Scientist: The target is a bacterial hydrogenase maturation protease, and the binder is a 78-residue minibinder.

Target sequence: MRTLLLGIGNDILGDDGVGIYVVREAKKKISHPDLDIVEGLWGGFTILDIIKGYNKVLIVDGVVDESKPIGEVFWVDLEKLRDHRGFEHSHNIHLPTLLEVGDKMGYEMPDVLRVLGISIAFTQEFGGYDKMSEDVKTAIPYATEKVFEVIREWLCI

Starting binder: SIKAELFSIVKANSTAEGIKEDIRKYLTPEVAAEFLKSITKGELLVFKDQLYDEMDKMGYSSDDIEQTILVLVDQLFN

Modelled complex:
Amino acid sequence: MRTLLLGIGNDILGDDGVGIYVVREAKKKISHPDLDIVEGLWGGFTILDIIKGYNKVLIVDGVVDESKPIGEVFWVDLEKLRDHRGFEHSHNIHLPTLLEVGDKMGYEMPDVLRVLGISIAFTQEFGGYDKMSEDVKTAIPYATEKVFEVIREWLCI
Amino acid sequence: SIKAELFSIVKANSTAEGIKEDIRKYLTPEVAAEFLKSITKGELLVFKDQLYDEMDKMGYSSDDIEQTILVLVDQLFN
Repeated sequence: MRTLLLGIGNDILGDDGVGIYVVREAKKKISHPDLDIVEGLWGGFTILDIIKGYNKVLIVDGVVDESKPIGEVFWVDLEKLRDHRGFEHSHNIHLPTLLEVGDKMGYEMPDVLRVLGISIAFTQEFGGYDKMSEDVKTAIPYATEKVFEVIREWLCI
Repeated sequence: SIKAELFSIVKANSTAEGIKEDIRKYLTPEVAAEFLKSITKGELLVFKDQLYDEMDKMGYSSDDIEQTILVLVDQLFN
């Protein structure tokens, strides 16, 4: 069984790096032969190229959602997820549609895919962790624990 | 090139339904086979993003563009 933990975002644009920082924290604390942990930094890849061949995929991403307080950690409804910041062009495509494209092209697509969202500010500041909103910084340990709950369940550990 | 013809189809139409219909007409089994011999799956993913961008610039909705991409991929692999 192949499991992927994928953080996406841009680690030089403040809050937009939160998915990257969460998977970096997870990488310090968990390792398993069936688990790959990947940082999907902005530019130069498609989500299909990364997720194909995995059975289970967990994505961590900063989400601009004005209905949610900054720093709220939530499970993203895949049917509503259309704009993934941190991916080149293919982020405008509805994630279920991308899965169908991969299947039609003959890729082995994951049978389980979940997205853990962290609510982030609309306006991004140039800079790393230090330019991240305090509420988003505070969310990182909590989001990391949510990641561990899922990964331990999927790996049966 | 086949890529150029597919872009020409996009540019010559004023509706997403027209684009999809013309893609189905153009990508006969023979043309689809020729295209797939000339391109890797990775290159095809890049091409679909280029097609997305072109339709987006022309003002098509995300739903129309996604359905067009599904028609393209279906014609090539089905």

What is the site like?

Colleague: The target's helices contribute F45, T46, L48, D49, R82, T97, E100, V101, K104 and M105, and its loops add G43, G44, N92, I93, H94, G106 and Y107. The binder faces it with helices 4 and 5. Every structure, and every gain, loss or neutral effect, is a computational estimate rather than a measurement.

Scientist: What happens with K41F in binder helix 4 and L70V in helix 5?

Colleague: The pair brings a large predicted loss. Originally, K41 hydrogen-bonds to the target's M105 backbone and rests against M105 and Y107, while L70 lies on T97, E100 and K104. The candidate cannot be placed reliably, so its contacts are unknown and neither replacement can be singled out.

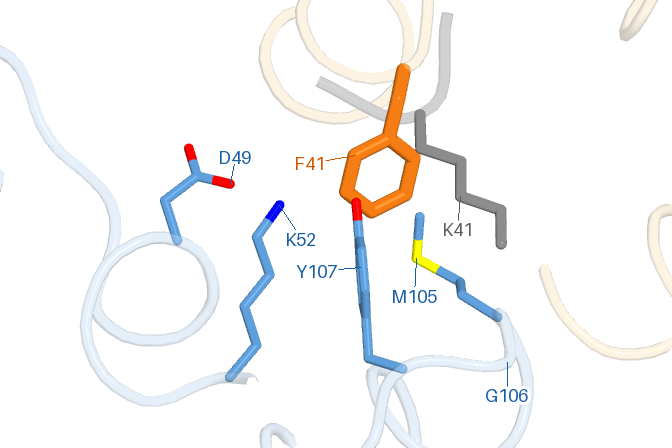
K41F overlaid on the earlier pose near target M105, G106 and Y107, with the old side chain gray, the new one orange and target residues blue. Throughout, dashed lines are the polar contacts of just the one model drawn; the text counts only contacts that most of the models share.

Scientist: And Y52K, in helix 4?

Colleague: Computed binding goes down sharply. The tyrosine lies against the target's I93, and a flexible, charged lysine is plausibly a poor substitute beside that hydrophobic side chain. With the new pose uncertain, that remains an inference.

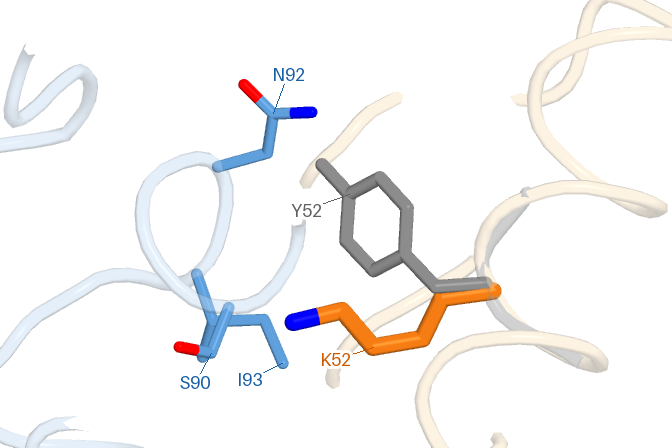
Y52K overlaid on the earlier pose, with target S90, N92 and I93.

Scientist: What about Y52F?

Colleague: Predicted binding is weaker, though less drastically. Phenylalanine keeps a ring that could meet the target's I93 and lacks only the hydroxyl, which suggests that the hydroxyl matters too. Again, there is no dependable pose.

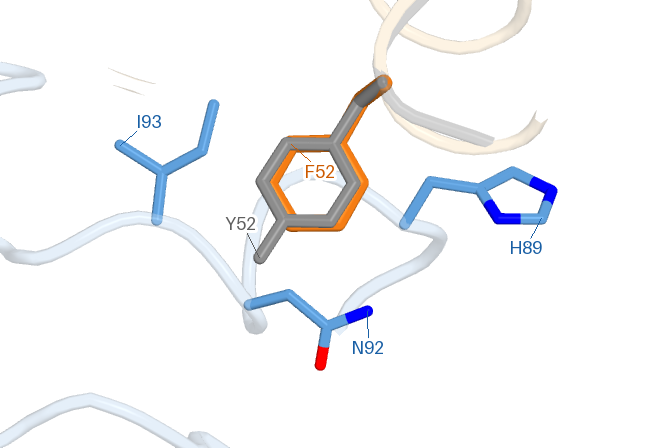
Y52F overlaid on the earlier pose, with target H89, N92 and I93.

Scientist: How does E66F fare in helix 5?

Colleague: It is predicted to be damaging. The glutamate forms a salt bridge with the target's R82, hydrogen-bonds to T97 and the H94 backbone, and touches I93. Phenylalanine cannot make those polar bonds and may offer too little in return, but its placement is unresolved.

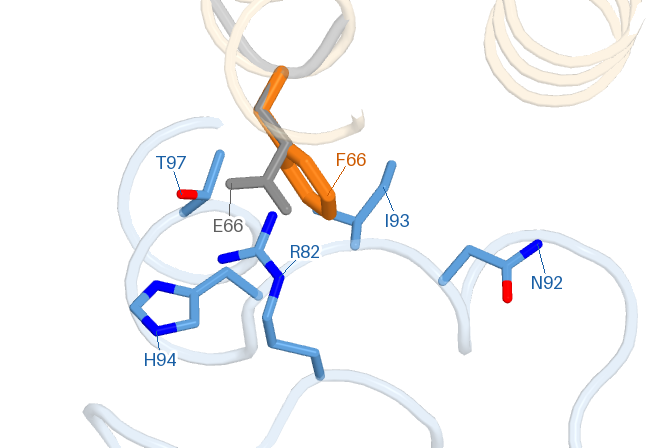
E66F overlaid on the earlier pose, with target R82, I93, H94 and T97.

Scientist: Suppose L44Y, K48F and F77R come together.

Colleague: That is a predicted gain, and it becomes the working design. Binder K48 only grazes the target, whereas F48 settles against its F45, V101 and M105, a hydrophobic patch well suited to a ring. Y44 touches M105 as leucine did. R77 gives up M105 but hydrogen-bonds to the target's K104 backbone, and binder L45 shifts from M105 toward F45 and T46. F48 is an appealing explanation, though the three share the result.

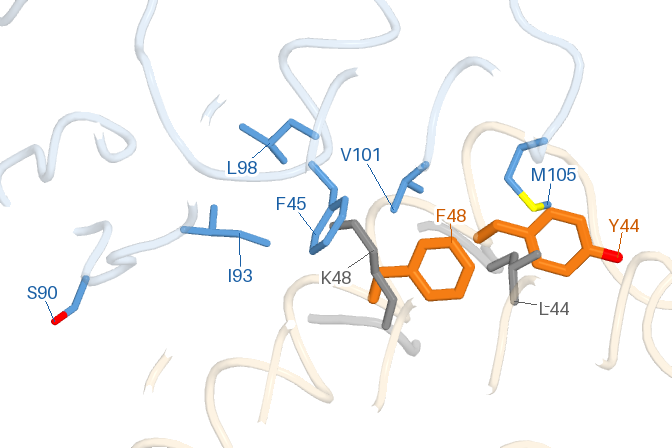
K48F and L44Y, with target F45, I93, V101 and M105.

Scientist: From there, what do D49N and R77F do?

Colleague: Predicted binding is improved, and both carry forward. Binder D49 already hydrogen-bonds to the target's F45 backbone, and N49 also reaches the backbone of G43. An amide can donate as well as accept hydrogen bonds, which may suit that loop. The restored F77 trades arginine's bond to K104 for nonpolar contact with M105. Either replacement could be responsible.

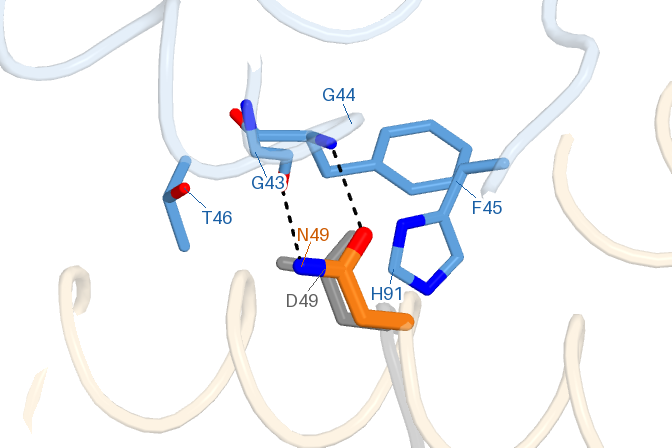
D49N, with target G43, G44, F45 and H91.

Scientist: What comes of N49H, Y52H and E66Q?

Colleague: Predicted binding is much weaker. H49 loses the bonds to the target's G43 and F45 backbones. H52 stays beside I93 but lacks the bond that tyrosine makes to the N92 backbone in the working design. Q66 still hydrogen-bonds to H94 and T97 but, being neutral, loses the R82 salt bridge. Any of these could contribute.

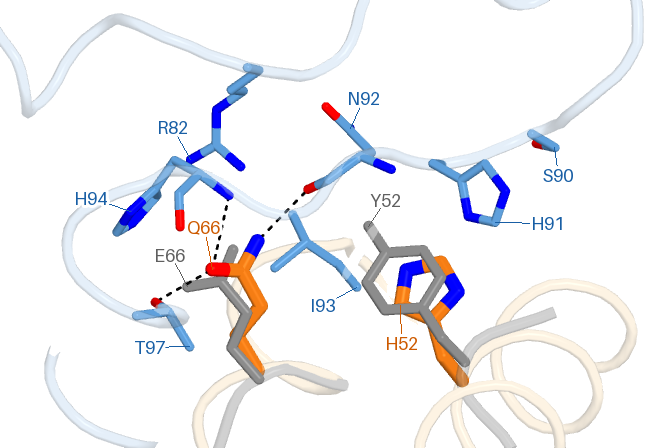
E66Q and Y52H, with target R82, N92, I93, H94 and T97.

Scientist: And K41H with N49L and S62E?

Colleague: Together they are predicted to be severely damaging. Leucine's side chain cannot hydrogen-bond, and L49 merely brushes the target's F45. H41 exchanges the M105 backbone bond for bonds to the target's K52 and Y107, while E62 scarcely reaches N92. Binder L45 and F48 also lose some packing, so the disturbance seems to spread along helix 4.

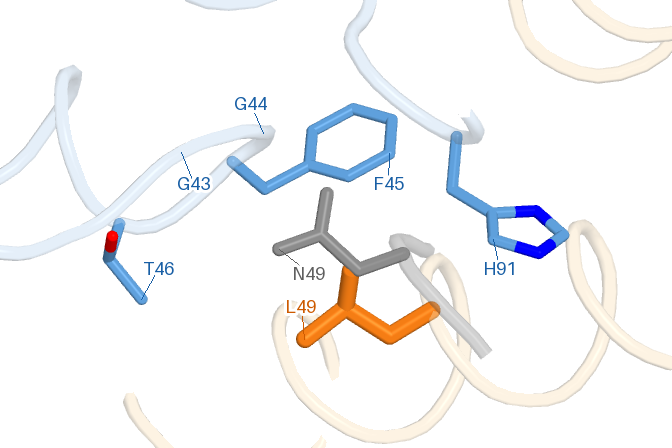
N49L, with target G43, G44, F45 and H91.

Scientist: How about K41L and N49T?

Colleague: Computed binding goes down. L41 keeps contact with the target's Y107 but loses the M105 backbone bond. T49 is polar, yet perhaps too short to reproduce asparagine's bonds to G43 and F45. Binder Y52 also loses its bond to the target's N92.

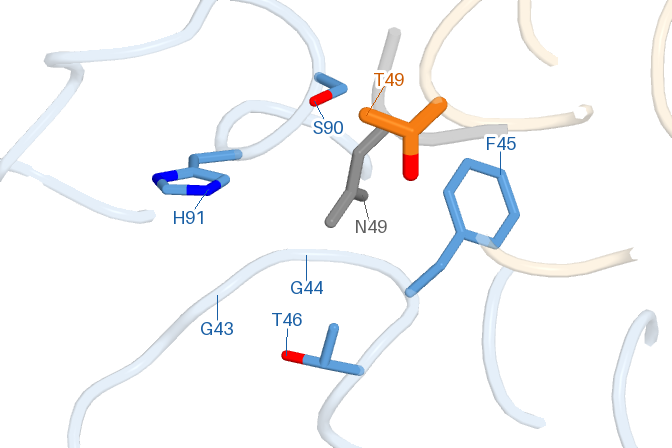
N49T, with target G43, F45, S90 and H91.

Scientist: What if Y44L restores the starting leucine?

Colleague: It is predicted to be advantageous, so the working design takes it. Both side chains only skim the target's M105. Elsewhere, binder N49 gains contact with the target's G44, and F48 loses contact with M105. These small shifts do not clearly explain the result.

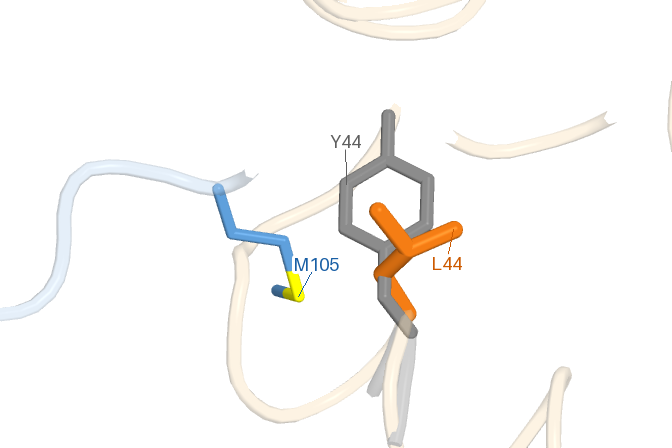
Y44L, with target M105.

Scientist: What do N49T, L70V and D74N give?

Colleague: A large predicted loss. T49 again lacks the bonds to the target's G43 and F45. The shorter V70 hardly reaches T97 and E100, where leucine fits snugly. N74 can hydrogen-bond to the target's K104, but has no charge for aspartate's salt bridge. The damage cannot be apportioned among them.

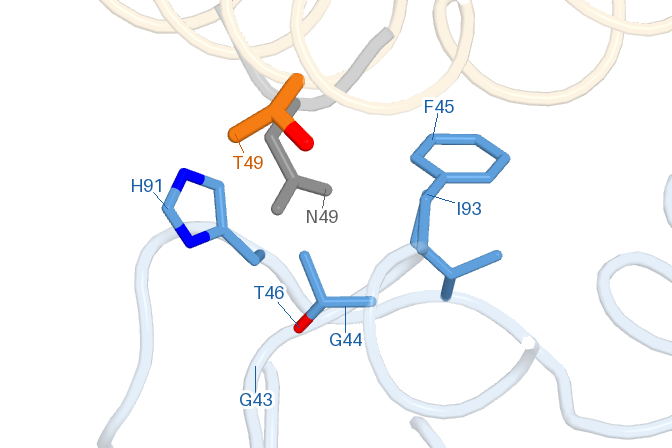
N49T, with target G43, G44, F45 and H91.

Scientist: How do L45I and E66D compare?

Colleague: Predicted binding is reduced. Isoleucine branches nearer the backbone, and it keeps the target's F45 and T46 and gains Y107 while losing L48, D49 and M105. D66 retains the R82 salt bridge and the T97 bond, but no longer reaches I93 or H94. Binder N49 also loses its G43 bond. Shape and reach may matter even when chemistry is conserved.

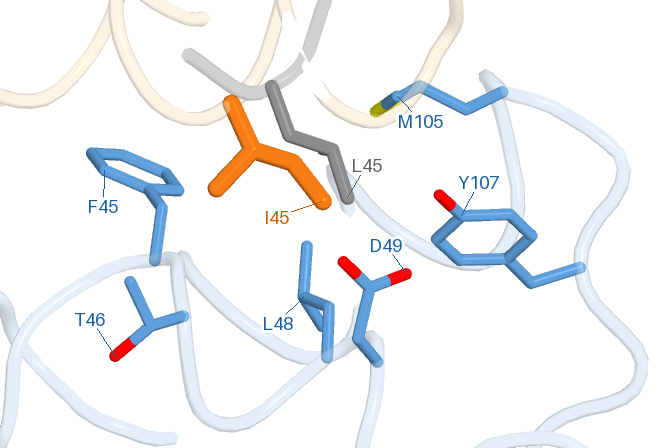
L45I, with target F45, T46, L48, D49, M105 and Y107.

Scientist: What does V73E do in helix 5?

Colleague: Computed binding goes down steeply. The valine nestles against the target's V101 and the side chain of K104. Glutamate might put a charge into that largely nonpolar contact, close to the target's E100, but no trustworthy pose is available to confirm it.

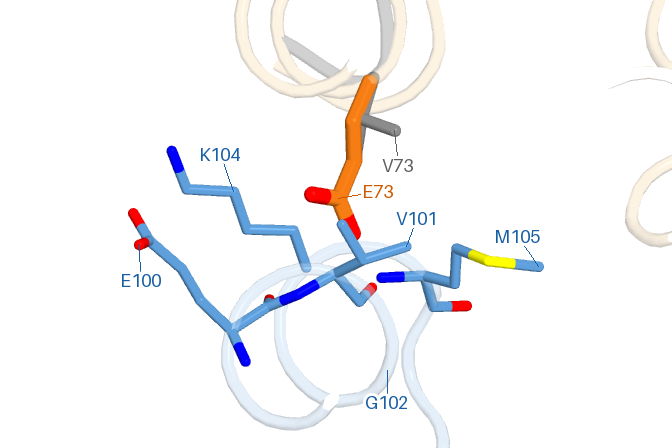
V73E overlaid on the earlier pose, with target E100, V101, K104 and M105.

Scientist: And D63N, in the same helix?

Colleague: Predicted binding is essentially unchanged, and the working design keeps aspartate. D63 only grazes the target's H94, and N63 has no lasting contact, so the charge appears to contribute little.

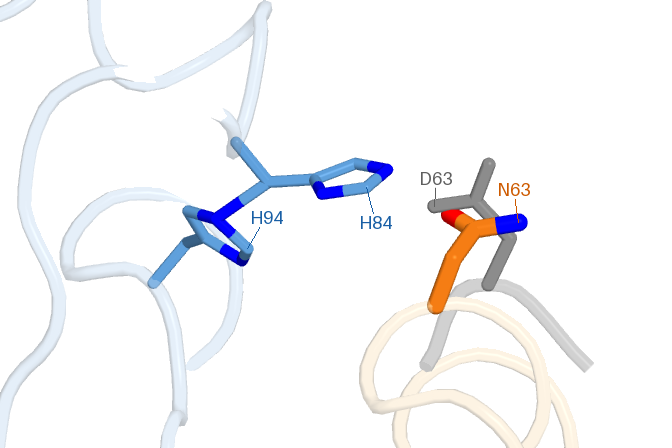
D63N, with target H84 and H94.

Scientist: What about F48L and M58K?

Colleague: They are predicted to be tolerated, though not adopted. The binder's L48 keeps contact with the target's F45 but loses V101, while binder L44 picks up M105. Neither residue at 58 engages the target steadily. A smaller hydrophobic side chain seems adequate at 48.

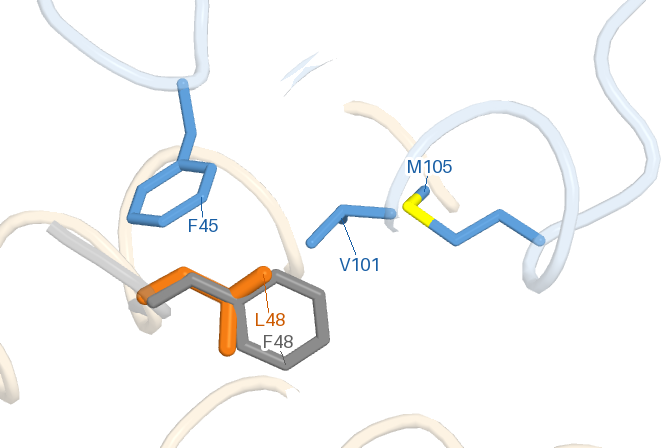
F48L, with target F45, V101 and M105.

Scientist: What happens with K41N, D63L and E66W?

Colleague: Predicted binding is about unchanged, so the working design stays. N41 still touches the target's M105 and Y107 without the backbone bond, and L63 makes no stable contact. W66 gives up glutamate's salt bridge and hydrogen bonds but spreads across the target's F45, I93, H94, T97 and L98. That broad packing may compensate in a way the smaller phenylalanine could not, although the background differs too.

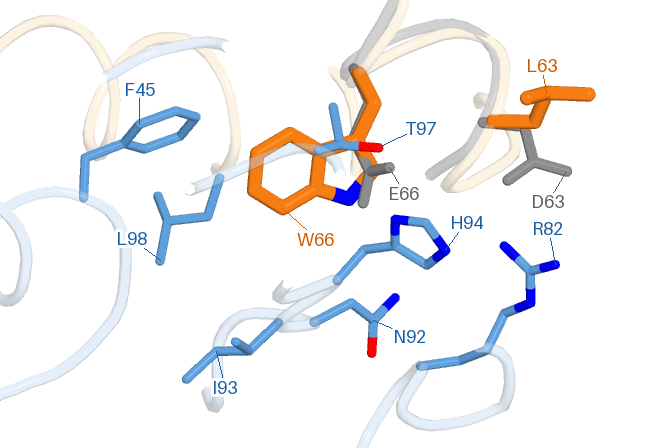
E66W and D63L, with target F45, R82, I93, H94, T97 and L98.

Scientist: And I19A, in helix 2, with D63N?

Colleague: The predicted effect is neutral, and neither is kept. Binder position 19 has no steady contact with the target as either residue, and 63 loses only its glancing touch on H94.

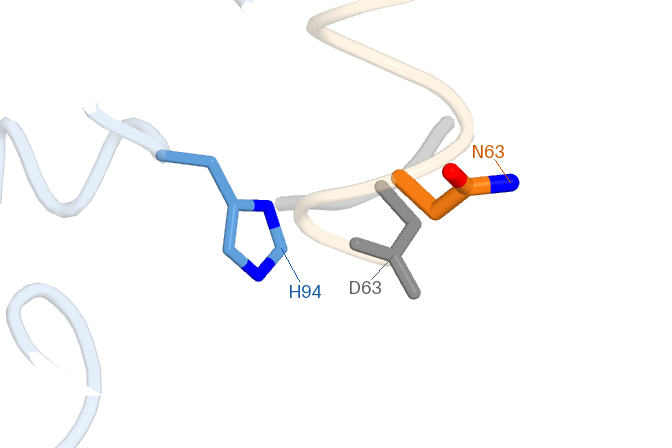
D63N, with target H94.

Scientist: How do N49D, E66T and F77M fare?

Colleague: They bring a predicted loss. Binder D49 keeps the target's F45 backbone bond but loses G43. T66 retains only I93, with neither glutamate's polar bonds nor tryptophan's breadth. M77 touches M105 but leaves K104. Each gives something up, and none is tested alone here.

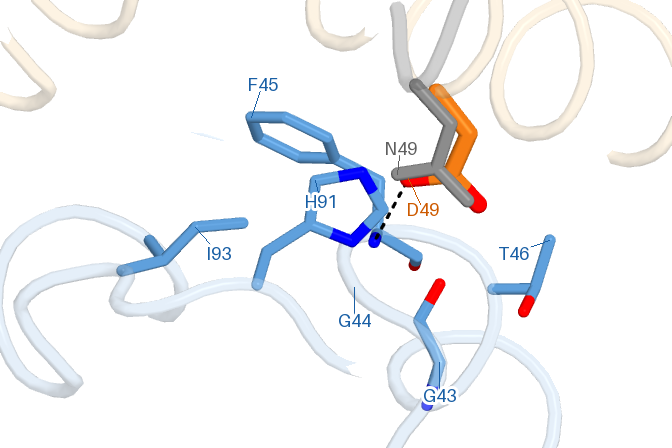
N49D, with target G43, G44, F45 and H91.

Scientist: Which design comes out best overall?

Colleague: The working design reached with Y44L. Positions 44 and 77 are back to their starting residues, leaving K48F and D49N as the only differences. Its predicted binding is far stronger than the start's, and its modelled interface is confident.

Final binder: SIKAELFSIVKANSTAEGIKEDIRKYLTPEVAAEFLKSITKGELLVFFNQLYDEMDKMGYSSDDIEQTILVLVDQLFN

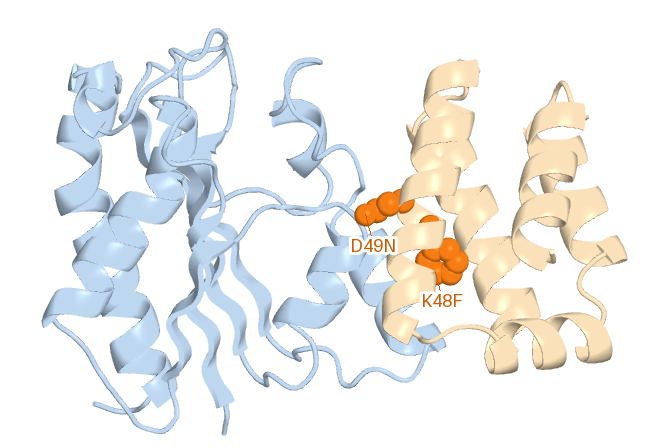
The whole final complex, with the target pale blue, the binder pale orange and the side chains that differ from the start as orange spheres.

Scientist: So what does this target want from a binder?

Colleague: The predictions favor a hydrophobic center with well-placed polar groups around it. Binder L45, F48, V73 and F77 cover the target's F45, L48, V101, K104 and M105, with leucine an apparent alternative at 48. Binder I69 adds contact with F45, and L70 lies on T97 and E100.

Around them, the predictions favor asparagine at 49 for the target's G43 and F45 backbones, tyrosine at 52 for N92 and I93, and aspartate at 74 for K104. Glutamate at 66 serves R82, H94 and T97, though tryptophan may substitute through packing. Lysine at 41 caps the contact with M105 and Y107, with asparagine apparently tolerated. Leucine is preferred to tyrosine at 44, while 19, 58 and 63 look permissive.

The clearest things to avoid are glutamate at 73, lysine or phenylalanine at 52, and phenylalanine at 66. With less certainty, because the replacements come in groups, the predictions also disfavor giving up asparagine at 49, shortening 66 or 70, putting isoleucine at 45, or neutralizing 74.